Designing a nanobody against a GIY-YIG domain protein from Eubacteriales

The site on this GIY-YIG domain-containing protein from Eubacteriales is a chemically mixed surface of strands, loops and a stretch of helix, where nonpolar side chains lie among polar and charged ones. A binder has to cover such a surface closely without leaving polar groups cut off from both water and partners. The binder here is a 112-residue nanobody (VHH). All structures and binding effects come from computation, and none has been measured.

Target sequence: MRDKIIRINWNKACLLDEAIASELSNTQGLYYISRVFGNKETSLYLGIATKNNTIRHRLIGHRDSWLRRYRGKIYIRIGHVIYPIKPDSSIIDHAESAILYEQSAVFYKNTSKTKSYSYKDLYRIENEGDIFELKPIIRMHDQE

Starting nanobody: EVQLVESGGGLVQAGGSLRLSCVASGITLGRTLMAWYRQPPGNERDWVATIYRSDTAYADSVKGRFTVSRDNAKNTLYLQMNSLEPEDTATYYCWDIINNIWGQGTLVTVSS

Residues are numbered sequentially along each chain, not by an antibody scheme. Every mutation is in the binder, and each candidate is built on and compared with the baseline, the best design so far. The first baseline is the starting nanobody, which cannot be placed on the target with confidence.

Checked in silico, Ala57 to Met in CDR2 looks like a wash. Neither form has a reliable placement, so the result says little about what this position prefers. Ala57 stays.

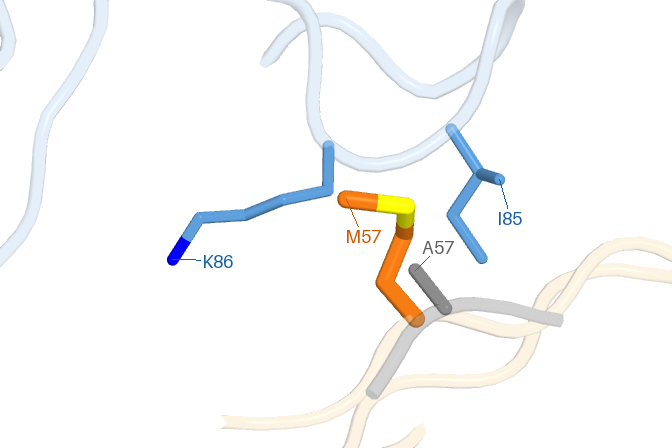
Ala57 to Met with the target's Ile85 and Lys86, showing the old side chain in gray, the new one in orange and target residues in blue. Here and below, any dashes link polar atoms that lie close in one sampled model; the discussion ignores those that don't recur across predictions.

With Ile98 to Met in CDR3, the binder is predicted to bind the target far better. A defined interface now appears, in which Met98 lies against the target's Asn9 and Ile82 and makes a backbone hydrogen bond to its Asn11. Isoleucine branches right next to the backbone, and losing that branch may let the loop settle against the target. This candidate becomes the baseline.

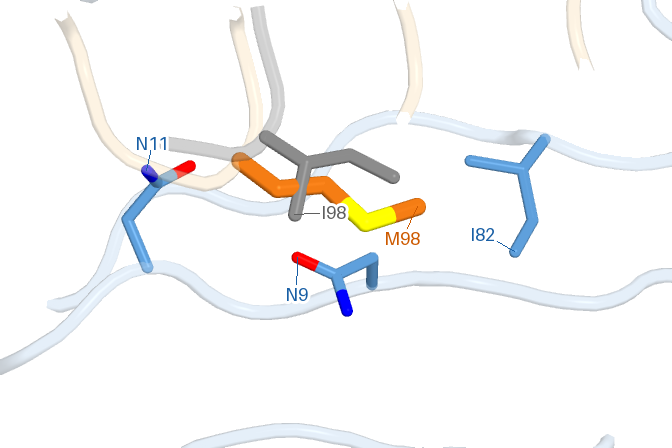
Ile98 to Met with the target's Asn9, Asn11 and Ile82.

Here is what Ile51 to Thr does in CDR2: it raises predicted affinity. Both residues only graze the target's Ile85, so the contacts do not explain the gain from this smaller, more polar side chain. Thr51 is carried forward alongside Met98.

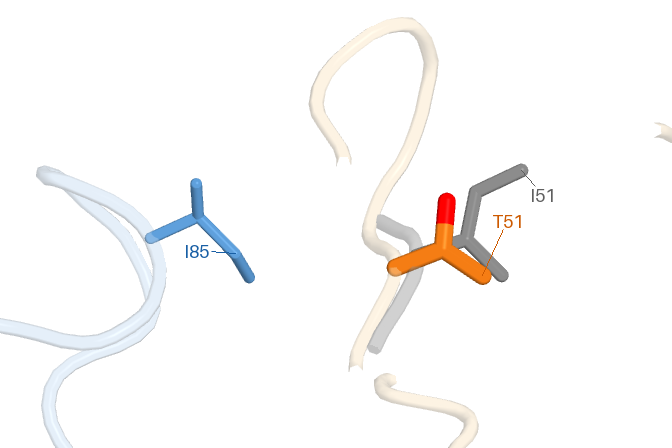
Ile51 to Thr with the target's Ile85.

Against the target, the form combining Tyr52 to Arg and Asp55 to His is predicted to perform far worse than the baseline. In the baseline these CDR2 residues rest on the target's Ile82 and Ile85 respectively, whereas the candidate has no dependable placement. Trading an aromatic ring for a positive charge beside an isoleucine is a plausible cost, but the two effects cannot be separated. Neither mutation is kept.

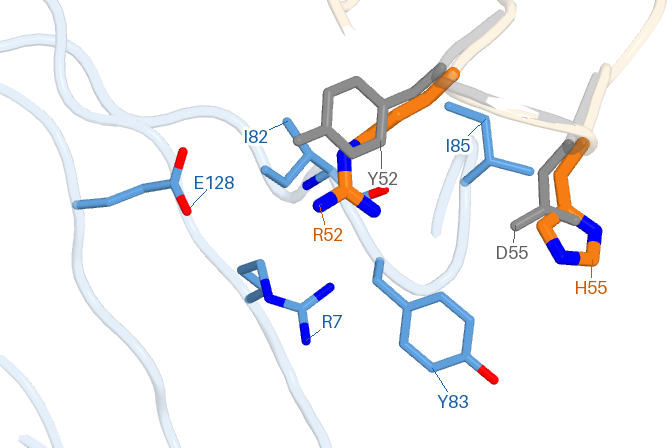
Tyr52 to Arg and Asp55 to His, laid onto the baseline's pose, with the target's Arg7, Ile82, Tyr83 and Ile85.

Met98 to Pro, checked computationally, looks like a large downgrade. Methionine touches the target's Asn9 and Ile82 and bonds through its backbone to Asn11; with proline, the binding mode becomes uncertain. The short ring has less reach and restricts the backbone, which the interface in its present form may be unable to absorb. Met98 stays.

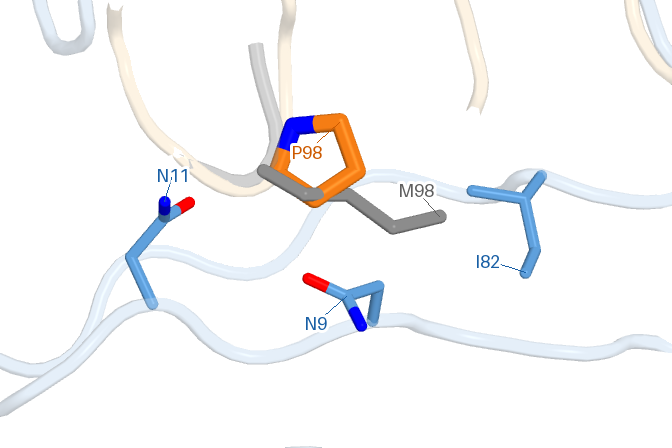
Met98 to Pro with the target's Asn9, Asn11 and Ile82.

With Asn99 to Trp in CDR3, modelled binding is much weaker. Asparagine only brushes the target's Asn11, and tryptophan finds no consistent partner. So slight a lost contact hardly explains the drop, though the bulky ring might disturb the loop around Met98. The mutation is dropped.

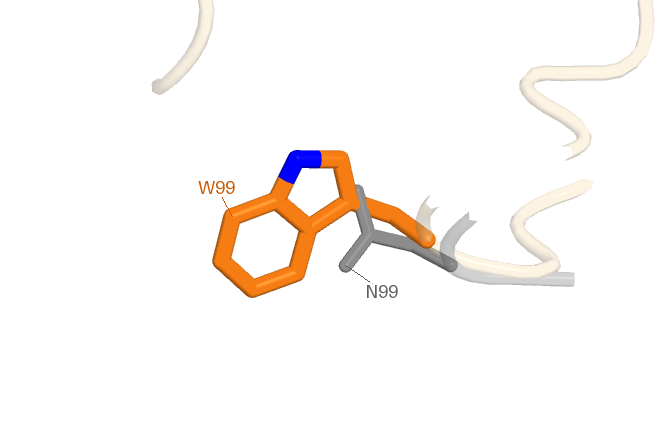
Asn99 to Trp, with no target residue close enough to be drawn.

Thr56 to Met together with Ala57 to Phe sharply lowers predicted affinity. In the baseline's CDR2, Thr56 skims the target's Ile85 and Ala57 sits against its Lys86, but the candidate cannot be placed reliably. Both replacements are larger, so crowding against this target loop is a reasonable guess, with neither singled out. The baseline is unchanged.

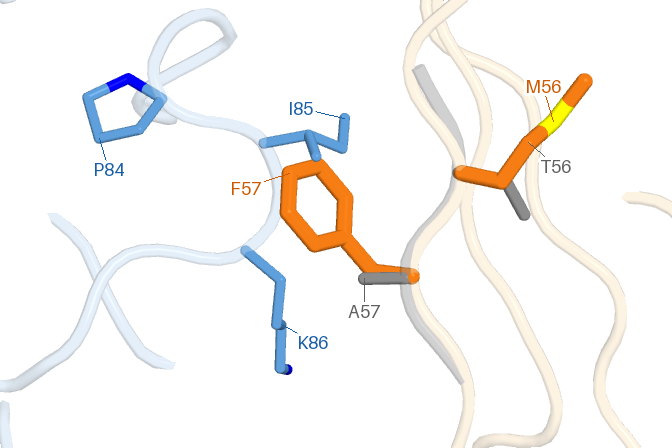
Thr56 to Met and Ala57 to Phe, laid onto the baseline's pose, with the target's Pro84, Ile85 and Lys86.

The Thr51 to Gln form is computed to perform on a par with the baseline. Glutamine is longer, yet has the same glancing contact with the target's Ile85, which suggests that the position lies at the margin of the interface. Thr51 is retained.

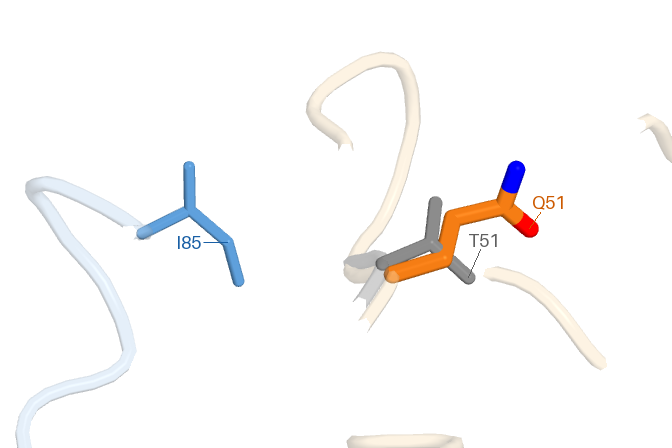
Thr51 to Gln with the target's Ile85.

In silico, Leu33 to Ile in CDR1 looks like a major downgrade. Both isomers lie against the target's Ile82, so the contacts alone do not account for it. Moving the branch closer to the backbone may spoil the fit even though size and hydrophobicity hardly change. Leu33 stays.

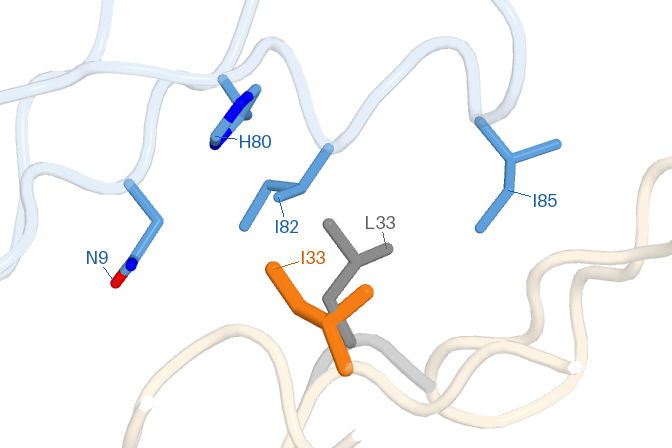
Leu33 to Ile with the target's Asn9, His80, Ile82 and Ile85.

With Asp55 to Val in place, the binder is expected to bind far worse. Aspartate rests against the target's Ile85, and valine might seem the more natural neighbor, yet the placement becomes unreliable. Aspartate often stabilizes tight turns, so it may be holding CDR2 in shape. It is retained.

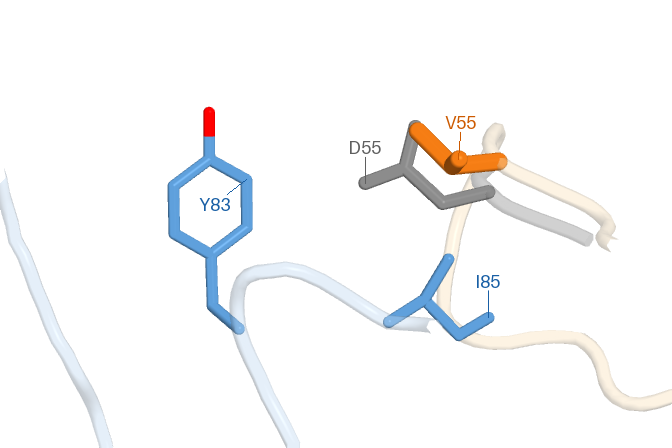
Asp55 to Val with the target's Tyr83 and Ile85.

Pairing Trp95 to Val with Met98 to Lys cuts predicted affinity heavily. In the baseline, Trp95 of CDR3 spreads over the target's Glu23, Leu24 and Thr27, while Met98 engages its Asn9, Asn11 and Ile82. The candidate has no trustworthy binding mode. Removing the broad ring or bringing a charge near Ile82 could each be responsible, and both mutations are discarded.

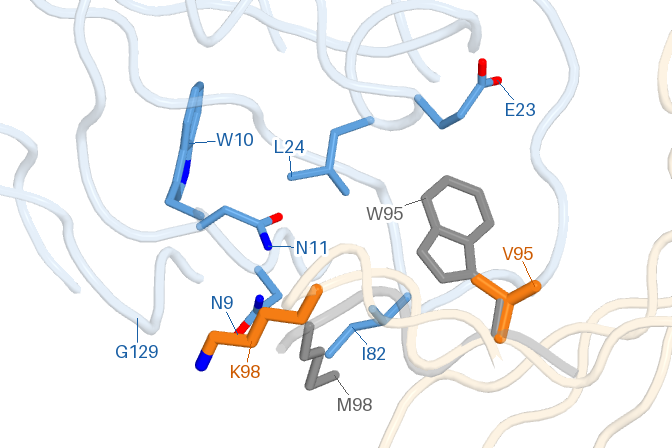
Trp95 to Val and Met98 to Lys, laid onto the baseline's pose, with target residues including Asn9, Asn11, Glu23, Leu24 and Ile82.

Against the target, the form with Thr51 to Gly and Ile97 to Arg is predicted to fall far below the baseline. Gly51 gives up the light touch on the target's Ile85. Ile97, in CDR3, lies against the target's His80 and makes a backbone hydrogen bond to its Asn11, whereas Arg97 only grazes His80, Val81, Ile85 and Pro87.

The whole binder shifts. Its Leu33 gains contact with the target's Ile85, its Trp47 with Pro87, and its Met98 backbone bonds to His80, but Trp95 leaves the target's Glu23, Leu24 and Thr27. The new contacts apparently do not repay the losses, though the shift cannot be assigned to either mutation. The baseline stands.

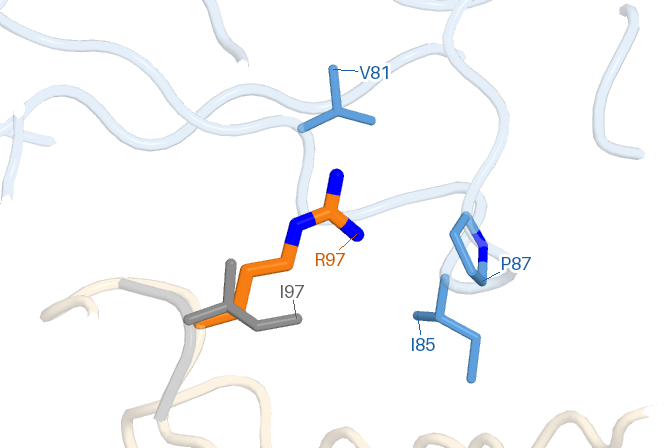
Ile97 to Arg, with the old binder laid onto the new pose, beside the target's Val81, Ile85 and Pro87.

Checked in silico, Leu33 to Tyr with Met98 to Pro looks like an upgrade. Tyr33 takes over leucine's contact with the target's Ile82. Pro98 no longer reaches Ile82 but keeps the contact with Asn9 and the backbone hydrogen bond to Asn11, presumably through its carbonyl, since proline has no amide hydrogen.

Elsewhere, the binder's Tyr52 gains a hydrogen bond to the target's Arg7 and a contact with Tyr83, and the binder's Arg53 comes close to the like-charged Arg7. Trp95 loses the target's Thr27, Ile97 loses His80, and Asn100 loses a hydrogen bond to Ser22. Pro98 alone is a large predicted loss on the same baseline, so Tyr33 changes how it is tolerated, perhaps by covering Ile82 more fully. Tyr33 is not tested alone. Both mutations join Thr51 in the new baseline.

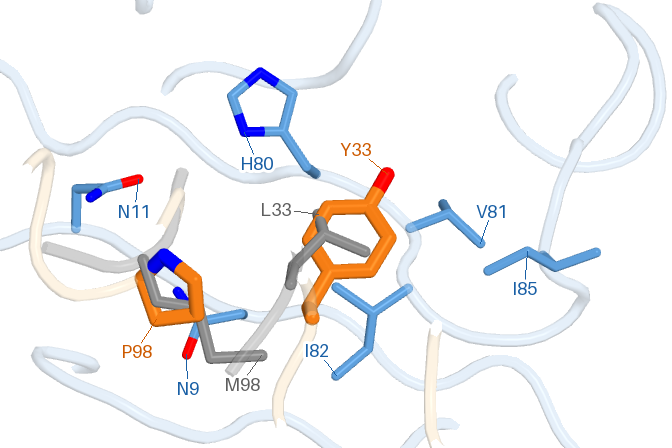
Leu33 to Tyr and Met98 to Pro with target residues including Asn9, Asn11 and Ile82.

With Thr51 to Ile restoring the starting residue, predicted binding is about the same. Either side chain just brushes the target's Ile85. Threonine's earlier advantage does not recur in this background, and the contacts do not say why. Thr51 remains.

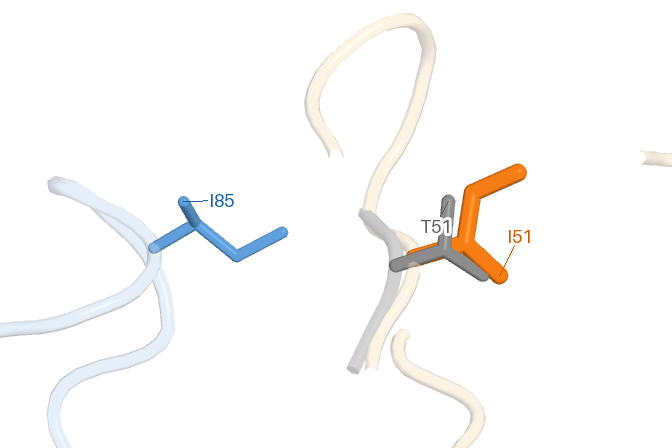
Thr51 to Ile with the target's Ile85.

Thr50 to Met plus Asp55 to Val greatly reduces modelled affinity. Both original CDR2 residues lie against the target's Ile85, and the candidate has no secure placement. Val55 alone has a similar effect on an earlier baseline and could explain the loss, leaving Met50 unjudged. Neither is kept.

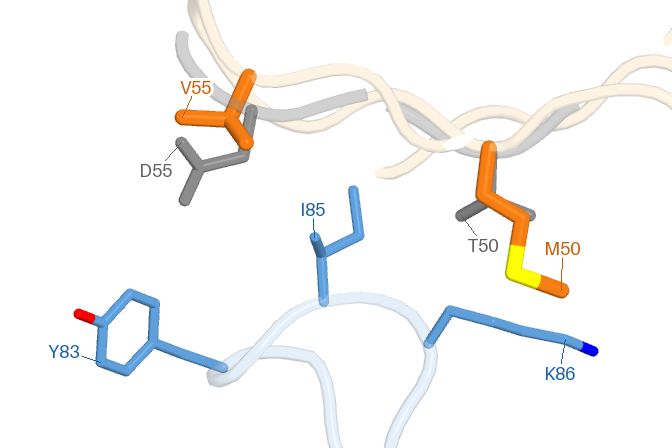
Thr50 to Met and Asp55 to Val with the target's Tyr83, Ile85 and Lys86.

The Tyr33 to Arg form is predicted to perform far worse than the baseline. Tyrosine covers the target's Ile82, while arginine leaves the binding mode unresolved. A charged group probably pays dearly to shed water beside this nonpolar side chain. Tyr33 stays.

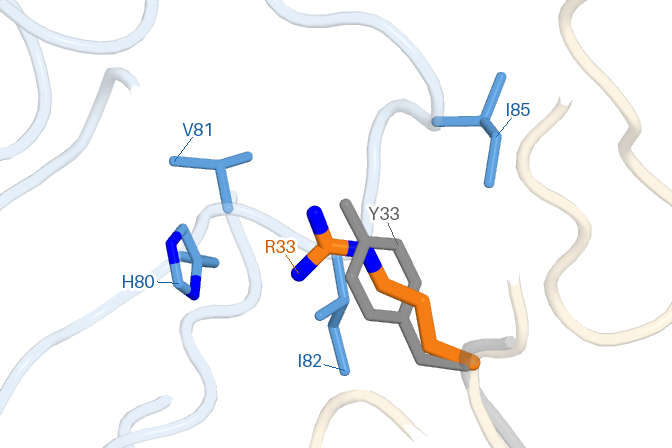
Tyr33 to Arg, laid onto the baseline's pose, with the target's His80, Val81, Ile82 and Ile85.

Arg53 to Pro in CDR2, checked computationally, looks like a steep downgrade. It removes a positive charge near the target's Arg7, which might be expected to help, but the binder can no longer be placed with confidence. Proline may distort the loop that presents Tyr52 and Asp55, so this does not show that the charge itself is useful. Arg53 stays.

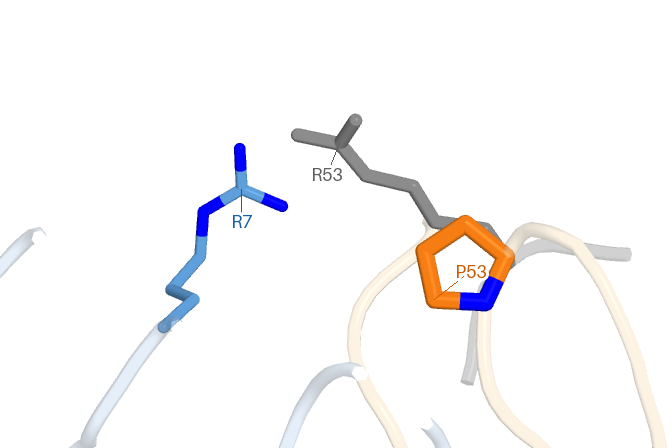
Arg53 to Pro, laid onto the baseline's pose, with the target's Arg7.

With Tyr33 to Gln and Asp55 to Met, the binder is predicted to bind far worse. The original residues meet the target's Ile82 and Ile85 respectively, and without them no reliable placement emerges. Both positions are sensitive to other single mutations, so either change could contribute. Neither is carried forward.

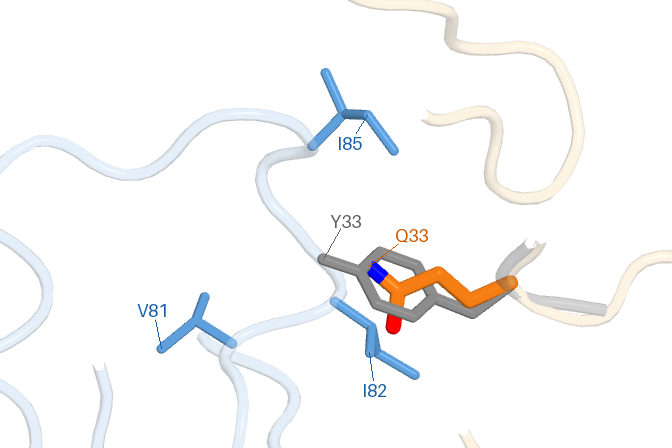
Tyr33 to Gln, laid onto the baseline's pose, with the target's Val81, Ile82 and Ile85.

The best design overall carries Leu33 to Tyr, Ile51 to Thr and Ile98 to Pro, the last reached by way of methionine. It is predicted to bind far better than the start, with a confidently modelled interface.

Final nanobody: EVQLVESGGGLVQAGGSLRLSCVASGITLGRTYMAWYRQPPGNERDWVATTYRSDTAYADSVKGRFTVSRDNAKNTLYLQMNSLEPEDTATYYCWDIPNNIWGQGTLVTVSS

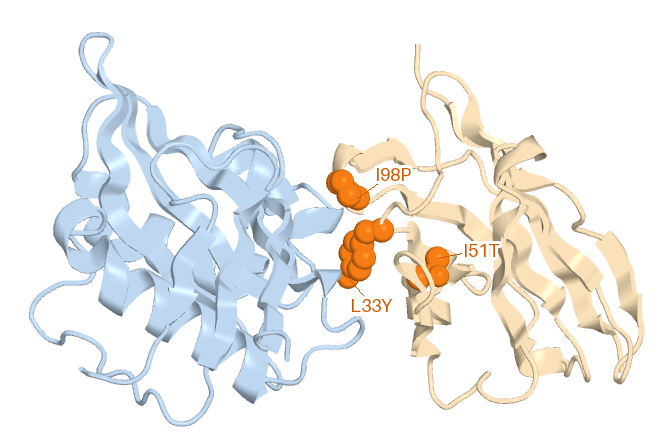
The whole final complex, with the target in pale blue, the binder in pale orange and the side chains that differ from the start as orange spheres.

The predictions favor a binder that covers the target's Ile82 with a well-fitting, largely nonpolar side chain at position 33, tyrosine or leucine, joined by Tyr52, which also meets the target's Tyr83 and hydrogen bonds to its Arg7. They favor CDR3 backbone hydrogen bonds from positions 97 and 98 to the target's Asn11, with methionine at 98, or proline when Tyr33 accompanies it. In the final model, the binder's compact Thr50, Asp55 and Ala57 and framework Trp47 line the target's Ile85 and Lys86, while Trp95, Asn100 and framework Trp102 cover its Glu23 and Leu24. These contacts look worth preserving, though most are not tested individually, and position 51 is comparatively permissive.

The predictions disfavor isoleucine or arginine at 33, proline at 53, valine at 55, tryptophan at 99, and proline at 98 while 33 is still leucine. On evidence from paired mutations only, they also argue against added bulk at 56 and 57 and positive charges at 52, 97 and 98.